Q: How does a small protein grip a helical surface where greasy side chains lie among charged and polar ones? The target is a DUF3837 domain-containing protein from Eubacteriales, and the binder is a 64-residue minibinder.

Target: MSKELTTEQKLMQATQYGLLIYAGQRKIHDEDERLKLEKIANEIGEYWGLEEPVAGYPELFEEITLQGLCRYASEMQYTHGETERERIKEVLDLAYEMKKHWSE

Starting binder: MSKISKAFSLFLDIIFDVVYNGTEITEEEAEELIDKLREESKSKYFFDDEFDDILYYFLLKFFK

Predicted starting complex, target first:
């Protein structure tokens, strides 16, 4: 259990929360797609040393989640370069679909 | 009630165009977009300077 999170860790924790909320909102029928969302949330937690999502940025959680996904994609590019290019595109695709879902 | 600011929505549309359509933007265009995001983002309280650097990196470096 973390004592005090940095601002960056708070963003990424909120991003984990938003991914789980999005998965629930969409009731994703395809098990592979659902597992993909959960895997990304878990990877974020491992990369930033987070244990579980923190509830409660309801008025901002949609945009915050999208910002966090962009941060995660940037970190993967910076850390791993070209070998993560396909994964980075998957994360950006997800962010775009979530934007569309939350904008409608 | 808007869930996502118009500036951030535009930013994601541009990122998608750059990544998938090969659209190029100049450093000046990137700066203007980031300034607009900074002014209009609903979540600007979470991070200012580091977020700008990340967006700059995305717009100009990732796509090369």

A: It has to cover the greasy patches without burying charges that lack partners. All structures and binding outcomes here are computed, and none has been measured.

Q: The first change is F to Y at position 47, a binder loop residue that grazes target Q67. Is it predicted to harm binding?

A: No, it is predicted to help, and it becomes the running best. Y47 rests against Q67, and binder S43 gains hydrogen bonds to target E63. The more polar ring may settle this loop.

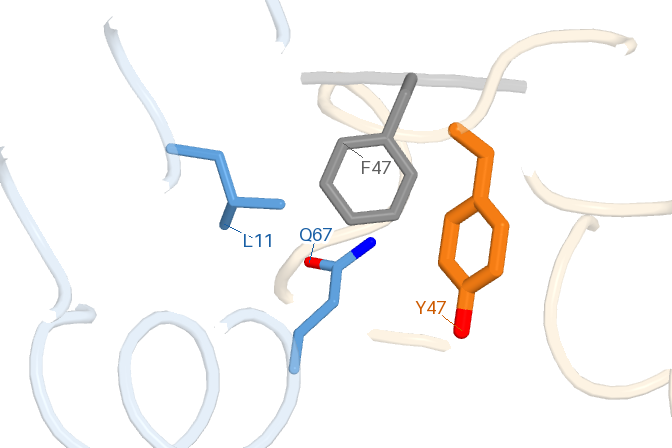
F to Y at position 47 near target L11 and Q67, with the old side chain gray, the new one orange and target residues blue. These views use one predicted model apiece and draw its polar contacts as dashes; a bond that most other predictions lack is treated as absent in the text.

Q: Loop residue F46 lies against the target's K10, L11, Y57 and I64. How does F to D at position 46 alter the modelled interaction?

A: It weakens it. D46 finds no stable partner, and binder K42 and S43 lose hydrogen bonds to target E63. A short carboxylate probably cannot cover the greasy patch.

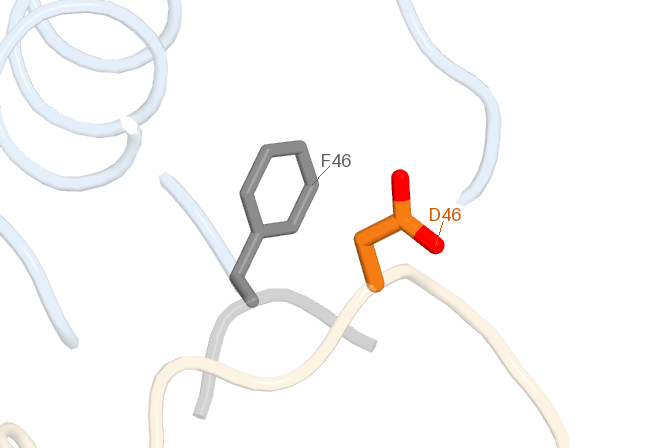
F to D at position 46, with the old binder laid onto the new pose and no target residue close enough to draw.

Q: Binder K3 leans on target E62 and W102. Does K to H at position 3 retain, exceed or fall short of the running best's predicted binding?

A: It falls short. H3 holds neither contact, perhaps because histidine lacks lysine's reach and dependable positive charge.

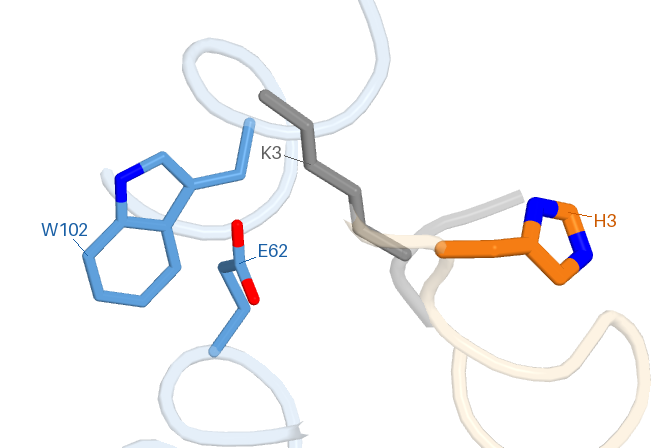
K to H at position 3, with target E62 and W102.

Q: Take S to D at position 43, F to I at position 51 and F to G at position 62 together. S43 hydrogen-bonds to target E63 and Q67, F51 touches target Q67, and F62 touches target Q77 and I88. Would this variant outcompete the running best?

A: No, it is predicted to lose. D43 and G62 disengage, and I51 only brushes Q67. Aspartate near E63 may be repelled, but no single change can be blamed.

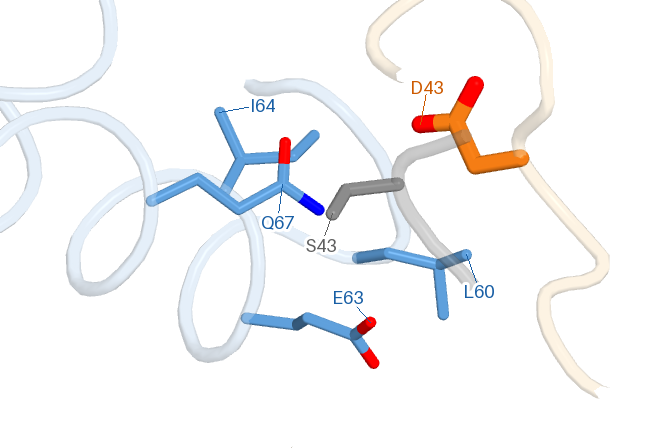
S to D at position 43, with target L60, E63, I64 and Q67.

Q: Is F to P at position 62, made alone at that loop contact with target Q77 and I88, expected to be deleterious?

A: No, it is predicted to be neutral, and the running best stays. P62 makes no lasting contact, which suggests the ring is dispensable here.

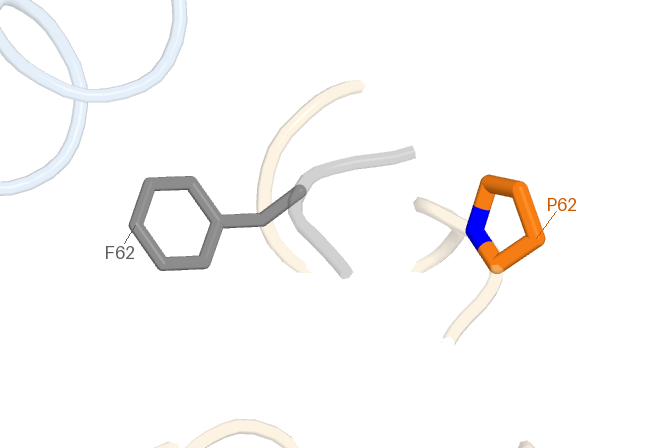
F to P at position 62, with the old binder laid onto the new pose and no target residue near enough to show.

Q: I54, in the binder's third helix, sits against target R71 and S74. What does I to T at position 54 do to the interaction?

A: It leaves predicted binding about the same and is not kept. T54 touches S74 but not R71. These polar neighbours apparently tolerate a smaller, hydroxyl-bearing side chain.

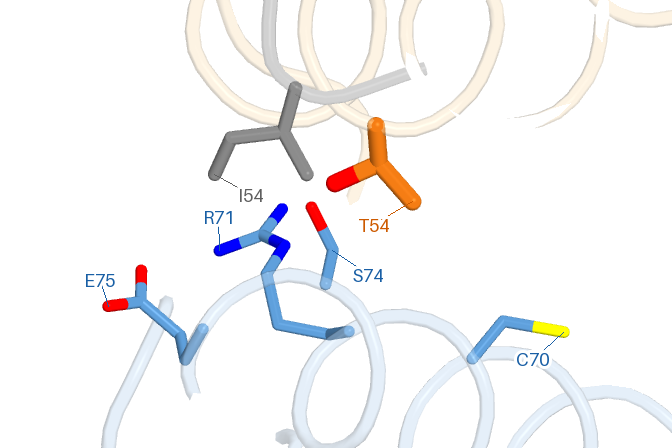
I to T at position 54, with target C70, R71, S74 and E75.

Q: Consider S to R at position 2, F to H at position 16 and Y to F at position 57. S2 has no stable contact, F16 touches target Y96, and binder Y57 touches target Q77. Does the variant match, exceed or trail the running best?

A: It exceeds it in predicted binding, and all three changes carry forward. R2 stays free, while H16 and F57 keep the old partners. Binder F8 gains target C70 and binder L12 gains target A95, though hydrogen bonds from binder D13 and Y20 are lost. The first helix may seat better, but the credit cannot be divided.

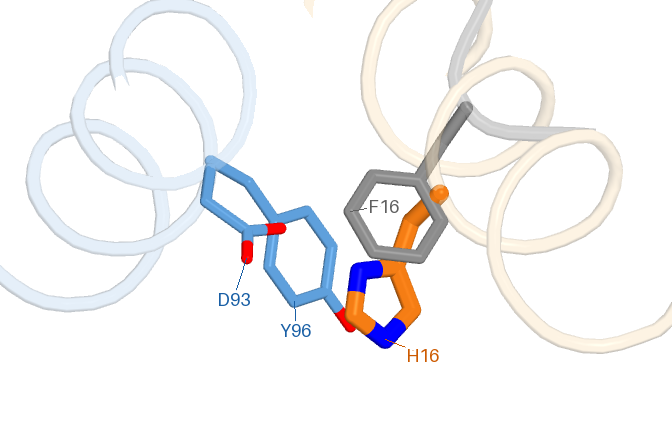
F to H at position 16, with target D93 and Y96.

Q: I15, in the binder's first helix, meets target L92. Would I to L at position 15 outcompete the running best?

A: Yes, in the prediction it would, and it becomes the running best. L15 still meets L92, and binder Y20 regains contact with target K89. Leucine generally suits helices better, and its shape may fit this greasy partner more comfortably.

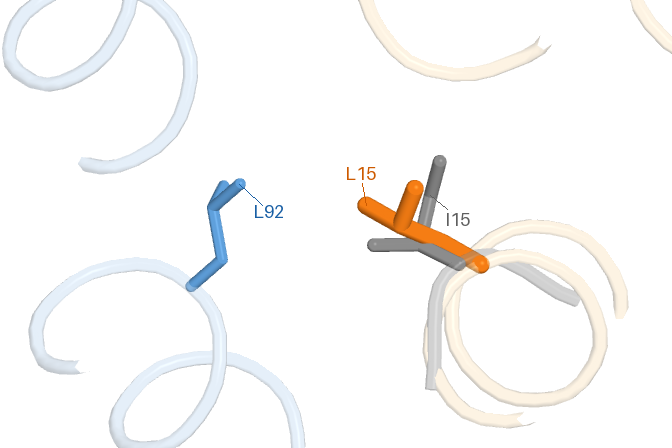
I to L at position 15, with target L92.

Q: F58, in the binder's third helix, covers target A73, S74, I88 and L92. Is F to K at position 58 predicted to hurt binding?

A: Yes, severely. K58 merely skims target Q77. The likely cost is removing a ring from a largely hydrophobic hollow that offers little to a charge.

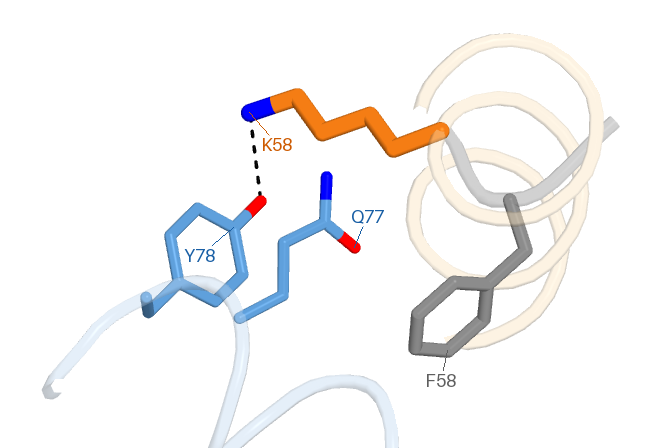
F to K at position 58, with the old binder laid onto the new pose and target Q77 and Y78 shown.

Q: Binder F57 rests on target Q77. How does F to H at position 57 affect the modelled interaction?

A: It greatly diminishes it. H57 loses its hold and the binder shifts on the target. A smaller, more polar ring may pack too poorly here.

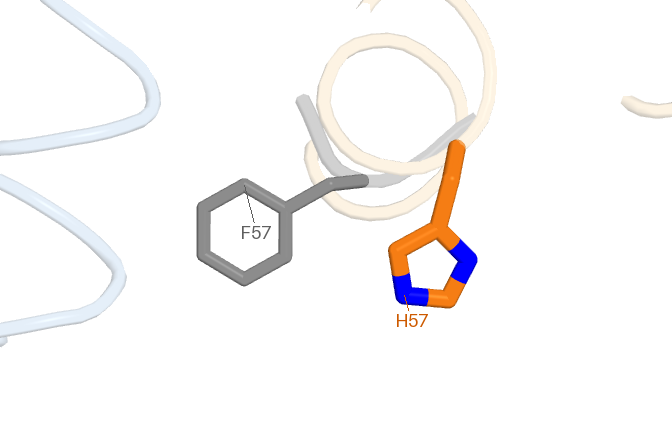
F to H at position 57, with the old binder laid onto the new pose and no target residue within drawing range.

Q: Binder F51 now spans target Q67, C70 and R71. Does F to I at position 51, alone, retain, exceed or fall short of the running best's predicted binding?

A: It falls far short. I51 loses C70 and hardly reaches the others. A branched side chain seemingly cannot replace a broad ring along this target helix.

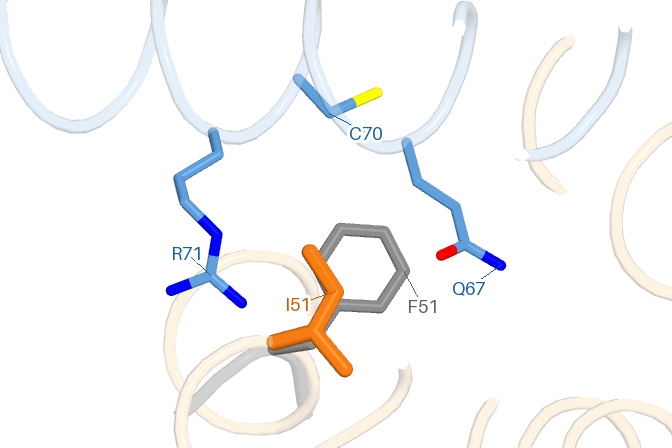
F to I at position 51, with target Q67, C70 and R71.

Q: Combine L to G at position 12, Y to I at position 20 and F to A at position 46. On the target, L12 touches A95 and K99, Y20 touches K89 and hydrogen-bonds to D93, and F46 covers T7, K10, L11 and I64. Would this variant outcompete the running best?

A: No, it is predicted to lose badly. No reliable binding arrangement emerges, so new contacts cannot be described. Each change removes bulk from the interface, and their shares are unknown.

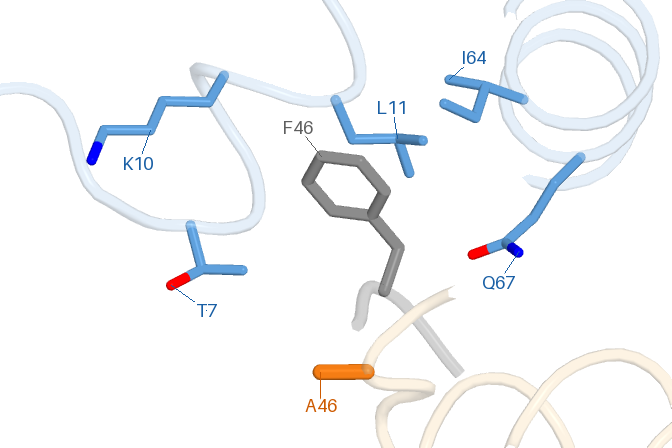
F to A at position 46, with the variant laid onto the earlier design's pose beside target T7, K10, L11, I64 and Q67.

Q: Is L to R at position 12, alone at that contact with target A95 and K99, expected to be deleterious?

A: Yes, strongly, and again the binder's placement is uncertain. Arginine may crowd the site and bring positive charge too near K99.

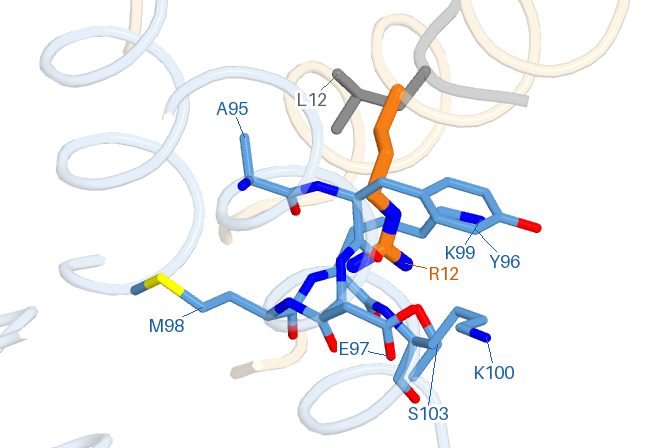
L to R at position 12, with the variant laid onto the earlier design's pose beside target A95, Y96, E97, M98, K99, K100 and S103.

Q: Take D to S at position 48, F to I at position 51 and F to Y at position 57. D48 forms a salt bridge with target R71, F51 spans target Q67, C70 and R71, and F57 touches target Q77. How is the interaction altered?

A: It is predicted to be much weaker. The salt bridge goes, I51 keeps only R71, and binder Y57 still meets Q77. The change at 51 is very costly alone, so this says little about the other two.

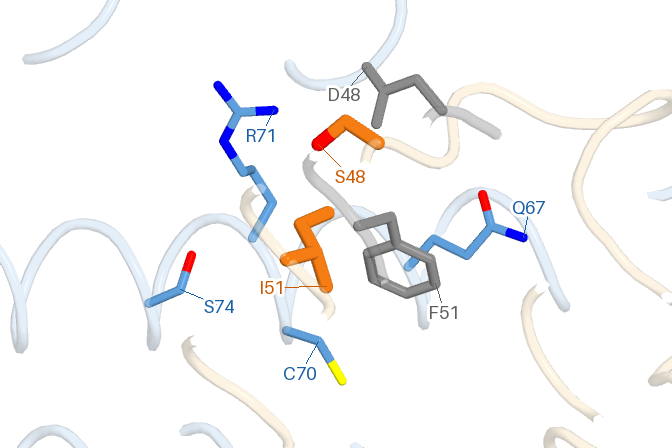
F to I at position 51 and D to S at position 48, with target Q67, C70, R71 and S74.

Q: With L to V at position 12, again beside target A95 and K99, is the running best's predicted binding retained, exceeded or missed?

A: It is missed by a wide margin. V12 keeps K99 but trades A95 for target Y96, and binder I4 loses target E62 and E63. Greasiness alone seems insufficient, so leucine's length and shape probably matter.

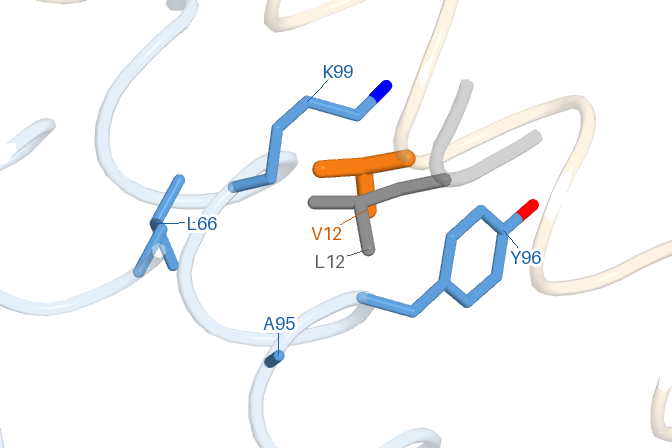
L to V at position 12, with target L66, A95, Y96 and K99.

Q: Binder M1 has no lasting target contact. Would M to N at position 1 outcompete the running best?

A: Probably not; they are predicted to be evenly matched, and the running best stays. N1 is just as detached, as might be expected of a loose chain end.

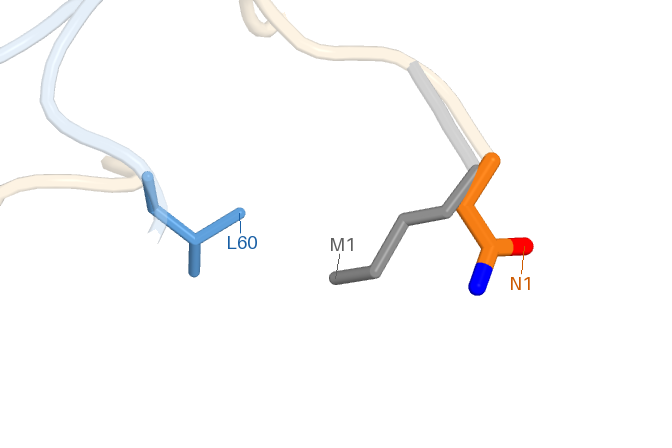
M to N at position 1, with target L60.

Q: Which design is best overall?

A: The one carrying R2, L15, H16, Y47 and F57. Its predicted binding is far better than the start's, and its interface is modelled with confidence.

Final binder: MRKISKAFSLFLDILHDVVYNGTEITEEEAEELIDKLREESKSKYFYDDEFDDILYFFLLKFFK

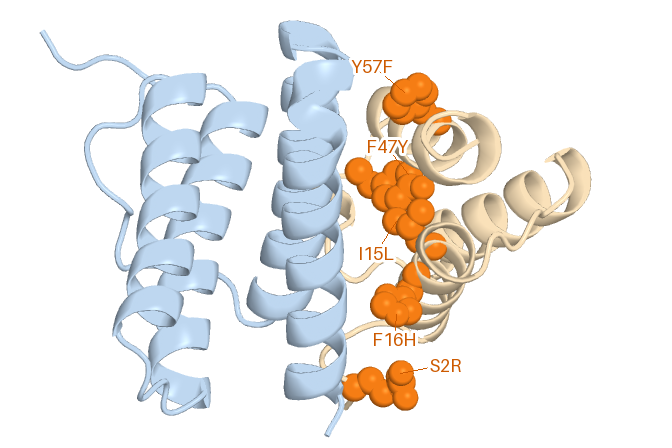
The whole final complex, with the target pale blue, the binder pale orange and side chains that differ from the start as orange spheres.

Q: What does this target want from a binder?

A: The predictions favor well-fitted hydrophobic side chains: binder L12 against target A95 and K99, binder L15 against target L92, and phenylalanines at 46, 51, 57 and 58. Those rings cover, respectively, the target's L11 and I64, its Q67 to R71 stretch, its Q77, and its hollow around A73, I88 and L92.

They also favor binder K3 beside target E62 and W102, and tyrosine at binder position 47. The best model has hydrogen bonds from the binder's loops to target E63 and Q67, and salt bridges to target R71 and K99, though none is tested in isolation. Binder positions 1, 54 and 62 tolerate the single changes tried. The predictions argue against charge at 12, 46 or 58, and against smaller side chains at 12, 51 or 57.